# Nanobody design against Ormenosvirus Gp65

The target is Gp65, from Ormenosvirus: MISQRAQVQSIDAQIRQLKKAIKHSETIEGANLYKLEEVHFMKRSLRTALETRQQIRQIQNGGFGYNV

The starting nanobody, numbered sequentially along its chain: EVQLVESGGGLVQAGGSLRLSCVASGIIVELNFIAWYRQPPGNERDWVATIYNDETKYADSVKGRFTVSRDNAKNTLYLQMNSLEPEDTATYYCWDAFNRIWGQGTLVTVSS

This is the structural model for those sequences.
């Protein structure tokens, strides 16, 4: 099993790559390279990745509950 | 250097099947946002399918006929194309959205 630290580092890299690709898709050049359906998929994938990172962080911080 | 190399294209009769391959080097296919696009003769490139984190999305025109799969050990993405129609005639490209790299393409011709 990959450690929780390694999981957070991997998901952070994915988030950075998704944000970069989405930002590029919003330029004039990027609008010609990416189909709208692919951009929607990237945006949904980013939302999922952010939620996953939050869940991992809650596990690392609490075990049974929440840290304050 | 990042490279994507497509293969498996050819001439096939309508109703037939082909499997295309996209072999990657310099990236790990499993960790990237990889898509298939196609460019019909005289037209612009159009999106076919994308895979990311084991989730796959398809264009409506190919849904149910085309399947994307991945072989992580070979760092290869596949496009299984079934029930081919003449309208599927195109050069098919592999695309990595993170690195913004296209493959060279592989020609698929579907005859009636």

All structures and binding effects here are inferred by computation, not observed.

## 1. Binder positions 55, 97 and 98

Leucine in place of Glu55, tryptophan in place of Ala97 and asparagine in place of Phe98 bring a large predicted loss in binding. The variant has no reliable pose. Glu55 pairs with the target's Arg44, Ala97 makes a backbone hydrogen bond to its Tyr34, and Phe98 rests on its Gln17 and Leu18. Lost charge, added bulk or a missing ring could each be responsible.

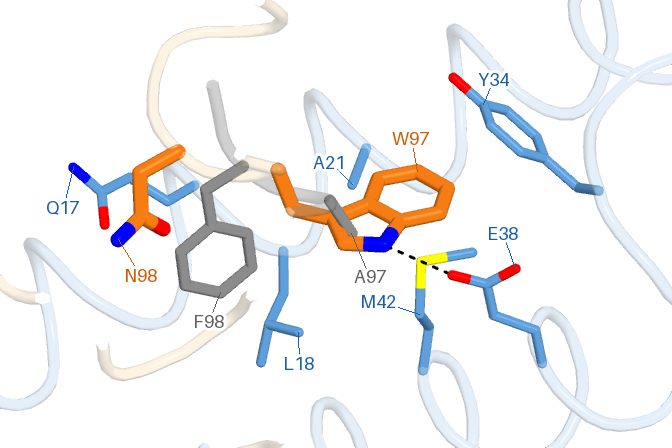
Binder swaps to Trp97 and Asn98 near the target's Gln17, Leu18 and Tyr34, with old side chains gray, new ones orange and target residues blue. Here and below, any dashes link polar atoms that lie close in one sampled model; the text counts only contacts that most of the models share.

## 2. Binder positions 53, 98 and 100

Lysine in place of Asn53, isoleucine in place of Phe98 and serine in place of Arg100 add up to a major predicted setback. Asn53 hydrogen-bonds to the target's Gln14, and Arg100 both hydrogen-bonds to and lies against its His24. Serine has little of arginine's reach, and isoleucine lacks Phe98's flat face, but the model cannot place the variant well enough to show what matters.

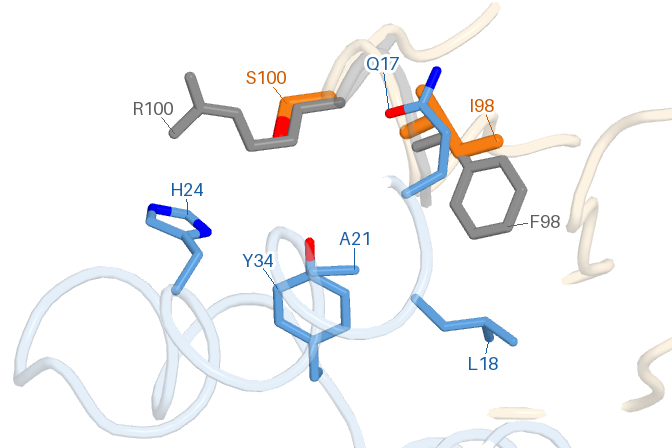
Binder swaps to Ile98 and Ser100, overlaid on the earlier pose, near the target's Gln17, Leu18 and His24.

## 3. Binder position 100

With glycine in place of Arg100, the nanobody is expected to bind less tightly than the incumbent, the best design so far. Its pose is uncertain. Glycine has no side chain to offer the target's His24 and also makes CDR3 more flexible, so either effect may contribute. The starting design stays.

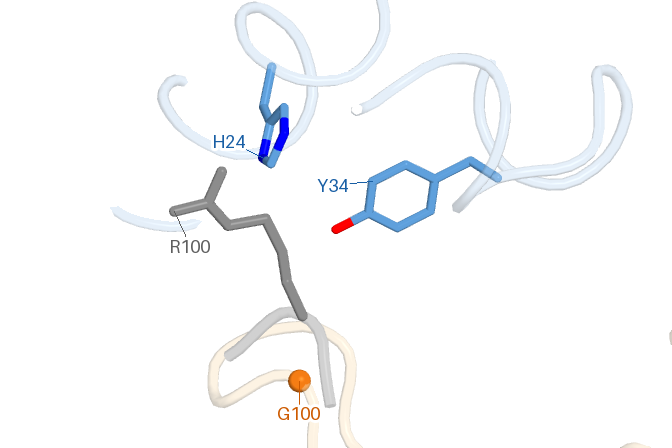
The binder swap to Gly100 near the target's His24 and Tyr34.

## 4. Binder positions 35, 57 and 99

Leucine in place of Ala35, arginine in place of Lys57 and lysine in place of Asn99 likely make a tighter binder. Ala35 only grazes the target's Glu38, whereas leucine reaches its Tyr34. Lys57 lies on the target's Phe41, close to the like charge of its Arg44. Arginine keeps the ring contact and forms a salt bridge with Glu38. Position 99 has no lasting contact before or after.

Nearby, binder Tyr37 moves its backbone hydrogen bond and packing from the target's Lys35 to Leu33, and binder Trp47 gains a contact with the target's Glu38 as binder Phe33 loses one. Fuller packing and better charge pairing are plausible causes, though no swap can be credited alone. All three carry forward in the new incumbent.

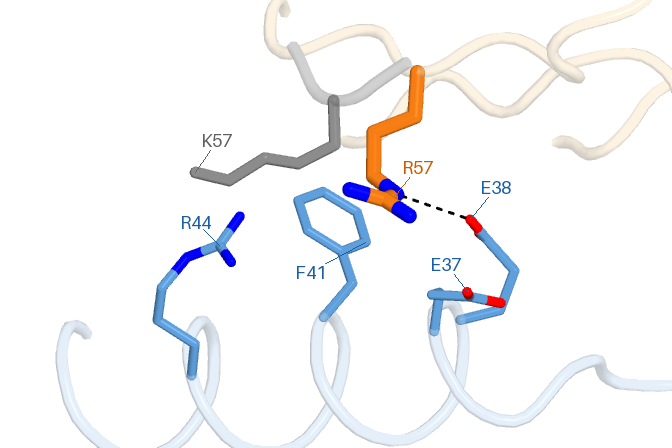
The binder swap to Arg57 near the target's Glu38, Phe41 and Arg44.

## 5. Binder position 35

In silico, valine in place of Leu35 sends affinity far below the incumbent's, with no dependable pose. Valine is also hydrophobic, but it is shorter and branches next to the backbone. It probably cannot reach the target's Tyr34 as leucine does.

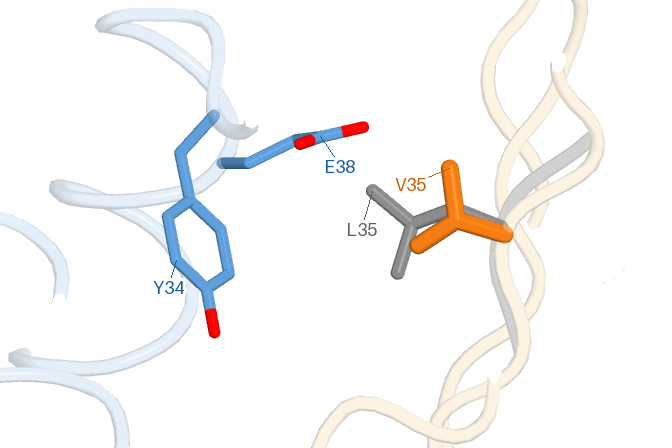
The binder swap to Val35 near the target's Tyr34 and Glu38.

## 6. Binder position 35

Phenylalanine in place of Leu35 causes a large predicted loss in complex formation. The binding geometry is unresolved, but a rigid ring may be too bulky for the space beside the target's Tyr34. Together with the valine result, this suggests that the site selects for shape as well as hydrophobicity. Leu35 stays.

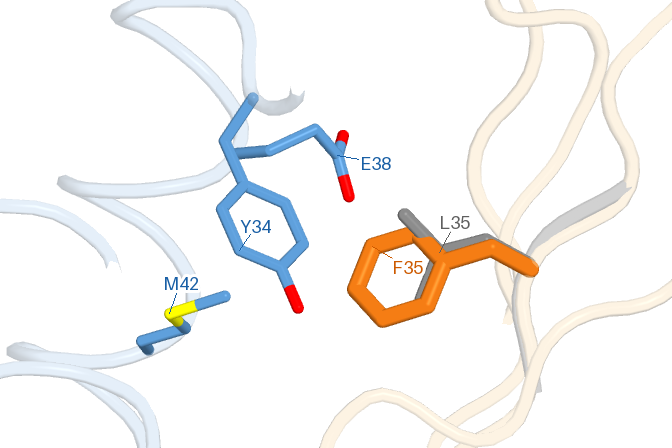
The binder swap to Phe35, overlaid on the earlier pose, near the target's Tyr34, Glu38 and Met42.

## 7. Binder positions 33, 98 and 100

Glycine in place of both Phe33 and Phe98, with lysine in place of Arg100, is a severe computed setback. Phe33 covers the target's Leu18, Phe41 and Met42, so the glycines strip two rings from a largely hydrophobic surface. Arg100 by now also forms a salt bridge with the target's Glu29, and lysine keeps its charge but not its flat guanidinium group. No convincing pose emerges to separate these effects.

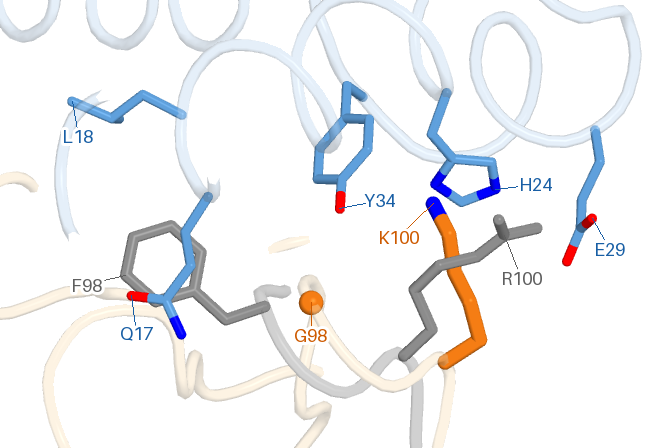
Binder swaps to Gly98 and Lys100, overlaid on the earlier pose, near the target's Leu18, His24 and Glu29.

## 8. Binder positions 53, 97 and 98

With glycine in place of Asn53, leucine in place of Ala97 and threonine in place of Phe98, the complex is predicted to be much weaker than the incumbent's. Asn53 now only brushes the target's Gln14, and Ala97 its Ala21 and Tyr34. Leucine may crowd that spot, while threonine offers the target's Gln17 and Leu18 far less surface than a ring. Without a trustworthy pose, both ideas remain conjecture.

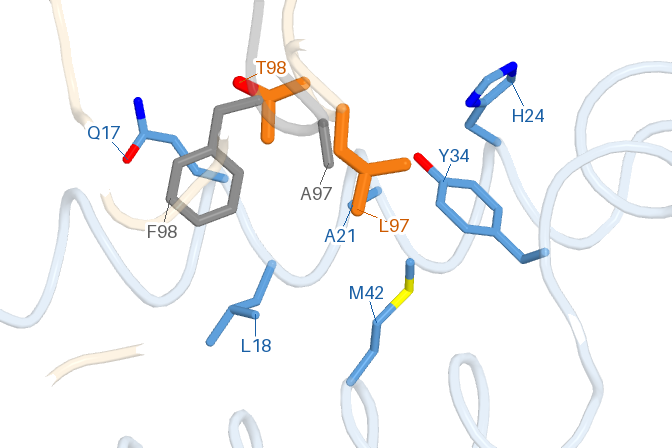
Binder swaps to Leu97 and Thr98, overlaid on the earlier pose, near the target's Leu18, Ala21 and Tyr34.

## 9. Binder positions 33, 52 and 100

Tyrosine in place of Phe33, phenylalanine in place of Tyr52 and glycine in place of Arg100 likely make a far looser binder, with no settled pose. Tyr52 hydrogen-bonds to the target's Gln14 and sits against its Leu18, Phe41 and Ser45. The swaps remove that hydroxyl and add one at position 33, among nonpolar neighbors. Gly100 is already unfavorable alone in step 3, so the aromatic swaps cannot be judged separately.

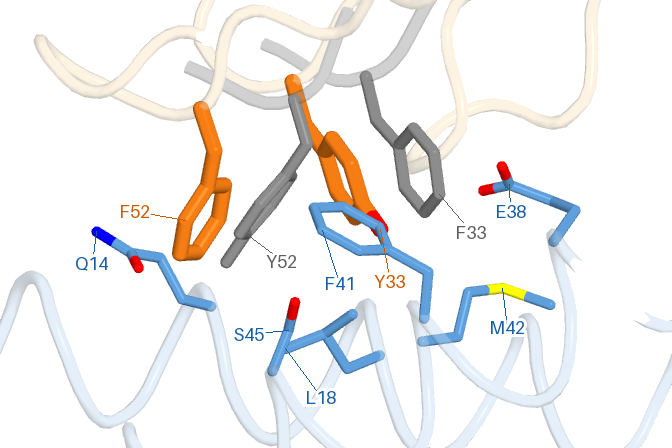
Binder swaps to Tyr33 and Phe52 near the target's Gln14, Leu18, Phe41 and Met42.

## 10. Binder positions 35, 52 and 57

Modelled affinity declines sharply with alanine in place of Leu35, phenylalanine in place of Tyr52 and lysine in place of Arg57. Two of these undo swaps from step 4, removing the side chains that reach the target's Tyr34 and Glu38. The third deletes the hydroxyl available to its Gln14. The pose is unreliable, and the loss may be shared among them.

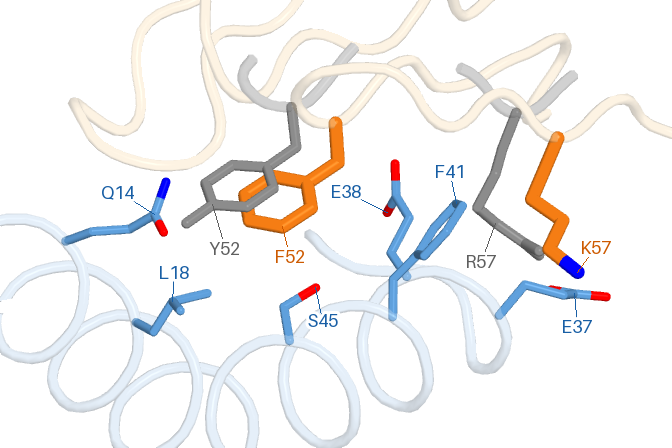
Binder swaps to Phe52 and Lys57 near the target's Gln14, Glu38 and Phe41.

## 11. Binder positions 33, 50 and 95

Methionine in place of Phe33, lysine in place of Thr50 and leucine in place of Trp95 bring a heavy predicted loss in binding. Thr50 hydrogen-bonds to the target's Glu38 and touches its Phe41. Trp95 spans the target's His24, Leu33 and Tyr34 and hydrogen-bonds to the last, a role leucine is too small and nonpolar to copy. Lysine might pair with Glu38 and methionine might stand in for a ring, but no credible pose shows either.

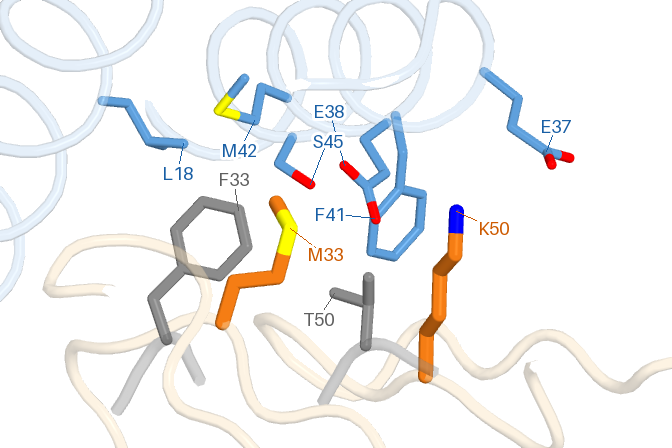
Binder swaps to Met33 and Lys50 near the target's Glu38, Phe41 and Met42.

## 12. Binder positions 33, 98 and 100

Valine in place of Phe33, tyrosine in place of Phe98 and threonine in place of Arg100 amount to a large predicted setback, and placement on the target is uncertain. The short, branched residues probably fall short of the target's Phe41 and Met42 at one site and its His24 and Glu29 at the other. Tyrosine preserves the ring at 98, and its own effect is unknown.

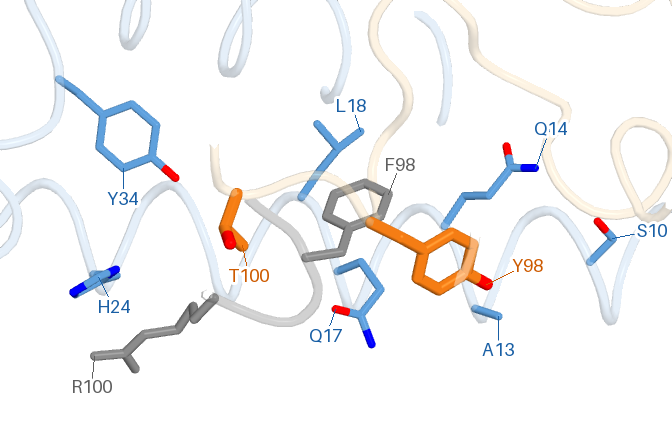
Binder swaps to Tyr98 and Thr100 near the target's Gln17, Leu18 and His24.

## 13. Binder position 100

The variant with leucine in place of Arg100 is computed to bind far less tightly than the incumbent, without a well-defined pose. Leucine offers packing surface, but it can neither hydrogen-bond to the target's His24 nor pair with its Glu29. As with glycine, the result suggests that arginine's length and polar tip are useful here.

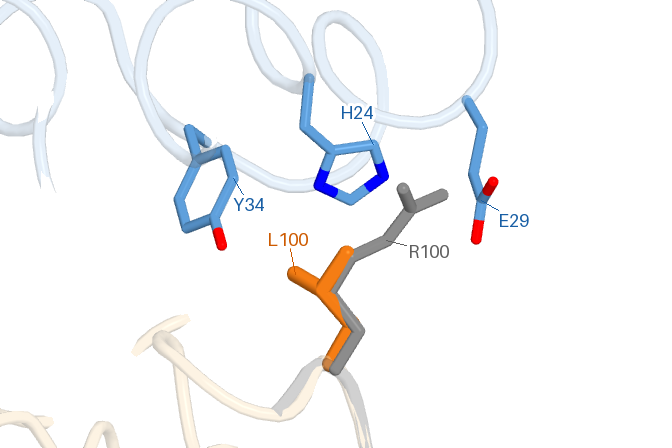
The binder swap to Leu100, overlaid on the earlier pose, near the target's His24 and Glu29.

## 14. Binder position 52

Aspartate in place of Tyr52 likely makes a much looser binder. The model finds no clear pose, but the swap trades a ring lying on the target's Leu18, Phe41 and Ser45 for a short, charged group. Lost packing and the cost of burying a carboxylate are plausible reasons, and aspartate may not reach the target's Gln14 either.

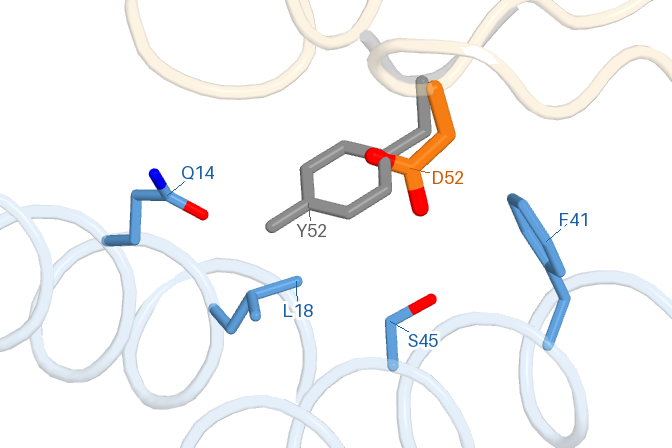
The binder swap to Asp52, overlaid on the earlier pose, near the target's Gln14, Leu18, Phe41 and Ser45.

## 15. Binder position 57

In silico, tyrosine in place of Arg57 lowers affinity steeply and leaves the pose in doubt. Tyrosine could in principle lie on the target's Phe41, but it cannot form arginine's salt bridge with Glu38. A flexible, positive side chain seems to suit this spot better than a rigid ring. The design from step 4 remains the incumbent.

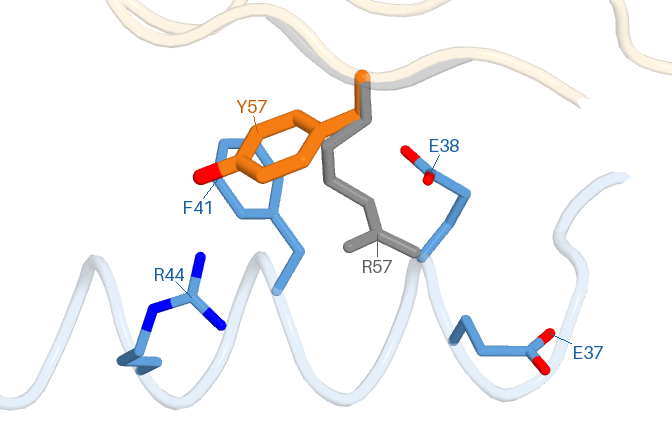
The binder swap to Tyr57, overlaid on the earlier pose, near the target's Glu38, Phe41 and Arg44.

## 16. Binder positions 32, 34 and 50

Glutamine in place of Asn32, methionine in place of Ile34 and histidine in place of Thr50 bring a predicted gain in binding. Histidine keeps threonine's hydrogen bond to the target's Glu38 and its contact with Phe41, and adds packing against Glu38. Gln32 just reaches the target's Gln14, where asparagine has no stable contact, and position 34 has none in either form. Binder Tyr52 gains packing on the target's Gln14, while binder Phe33 loses its contact with Leu18.

A ring that also hydrogen-bonds is an attractive explanation, but His50 is not tested alone. All three swaps join the incumbent.

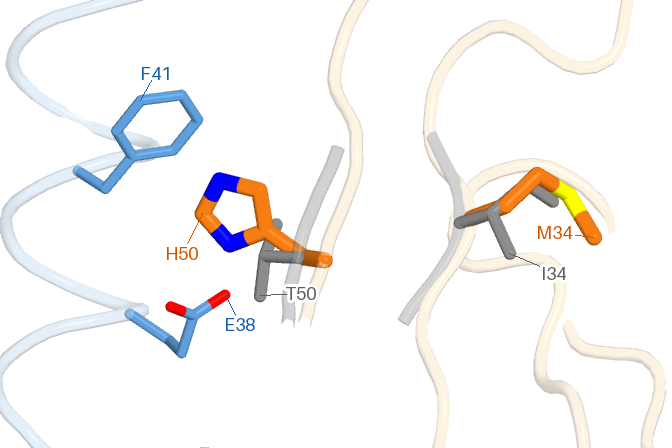
Binder swaps to His50 and Met34, with the target's Glu38 and Phe41.

## 17. Binder positions 50, 57 and 100

Valine in place of His50, tyrosine in place of Arg57 and threonine in place of Arg100 are a major predicted setback, yielding no firm pose. Valine cannot hydrogen-bond to the target's Glu38, and threonine gives up the salt bridge with its Glu29. Tyr57 is already costly alone in step 15. In this incumbent, however, Arg57 contacts only the target's Phe41, so pairing with Glu38 may not be its whole value.

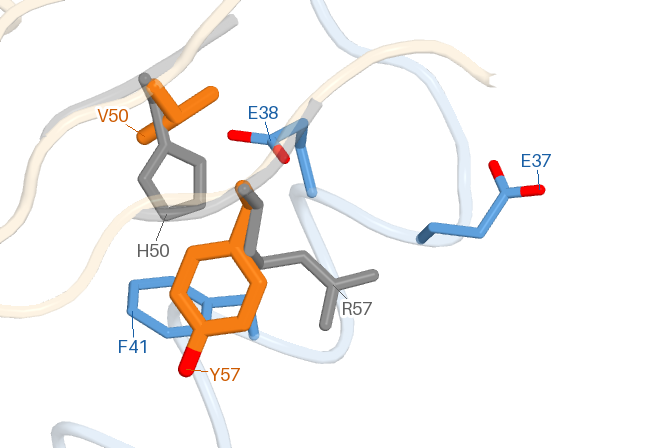
Binder swaps to Val50 and Tyr57, overlaid on the earlier pose, near the target's Glu38 and Phe41.

## 18. Binder position 29

With isoleucine in place of Val29, the nanobody is predicted to bind more tightly than the incumbent. Neither residue makes a sustained contact with the target. Elsewhere, binder Ala97 gains packing on the target's Tyr34, and binder Tyr52 loses its packing on Gln14. These contacts do not explain the gain, although the extra carbon might adjust how CDR1 sits. The swap is kept.

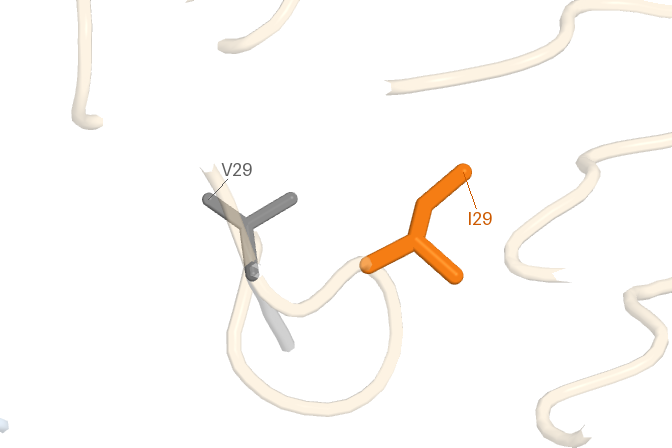
The binder swap to Ile29, with the old binder overlaid on the new pose and no target residue close enough to draw.

## What Gp65 wants from a binder

The best design overall comes from step 18: EVQLVESGGGLVQAGGSLRLSCVASGIIIELQFMLWYRQPPGNERDWVAHIYNDETRYADSVKGRFTVSRDNAKNTLYLQMNSLEPEDTATYYCWDAFKRIWGQGTLVTVSS

It carries Ile29, Gln32, Met34, Leu35, His50, Arg57 and Lys99. Its modelled interface is confident, and it is predicted to bind far better than the starting nanobody.

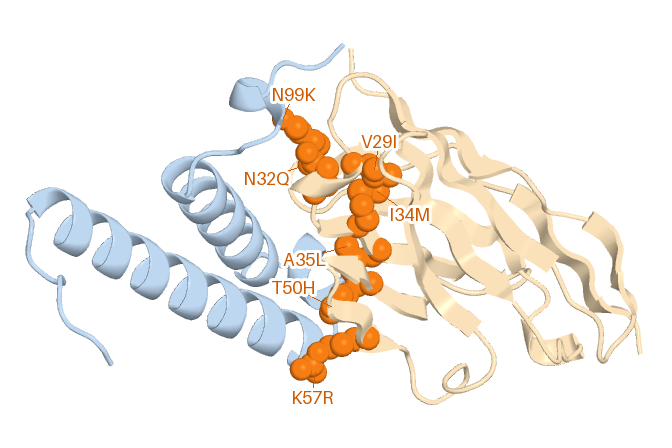
The final complex, with the target pale blue, the binder pale orange and side chains that differ from the start as orange spheres.

The predictions favor aromatic cover on the target's helices. Binder Phe33 lies on the target's Phe41 and Met42, Tyr52 on its Leu18, Phe41 and Ser45, and Phe98 on its Gln17, Leu18 and Ala21. Around the target's Phe41, they favor side chains that combine packing with polar chemistry: His50 hydrogen-bonding to its Glu38, Glu55 pairing with its Arg44, and Arg57, even though that ends up near Arg44's like charge.

The target's Leu33 to Lys35 stretch is held by binder Trp95 and a small Ala97, together with framework Tyr37, Trp47 and Trp102. Binder Arg100 lies against the target's His24, though its hydrogen bond and salt bridge are absent from the final model.

Single swaps give the clearest guidance. The predictions favor leucine over valine or phenylalanine at binder position 35 and isoleucine over valine at 29, although neither position is a steady contact in the final model. They argue against aspartate at 52, tyrosine at 57, and glycine or leucine at 100. Replacing Phe33, Trp95 or Phe98, or enlarging Ala97, also looks best avoided, but that evidence comes only from combined swaps.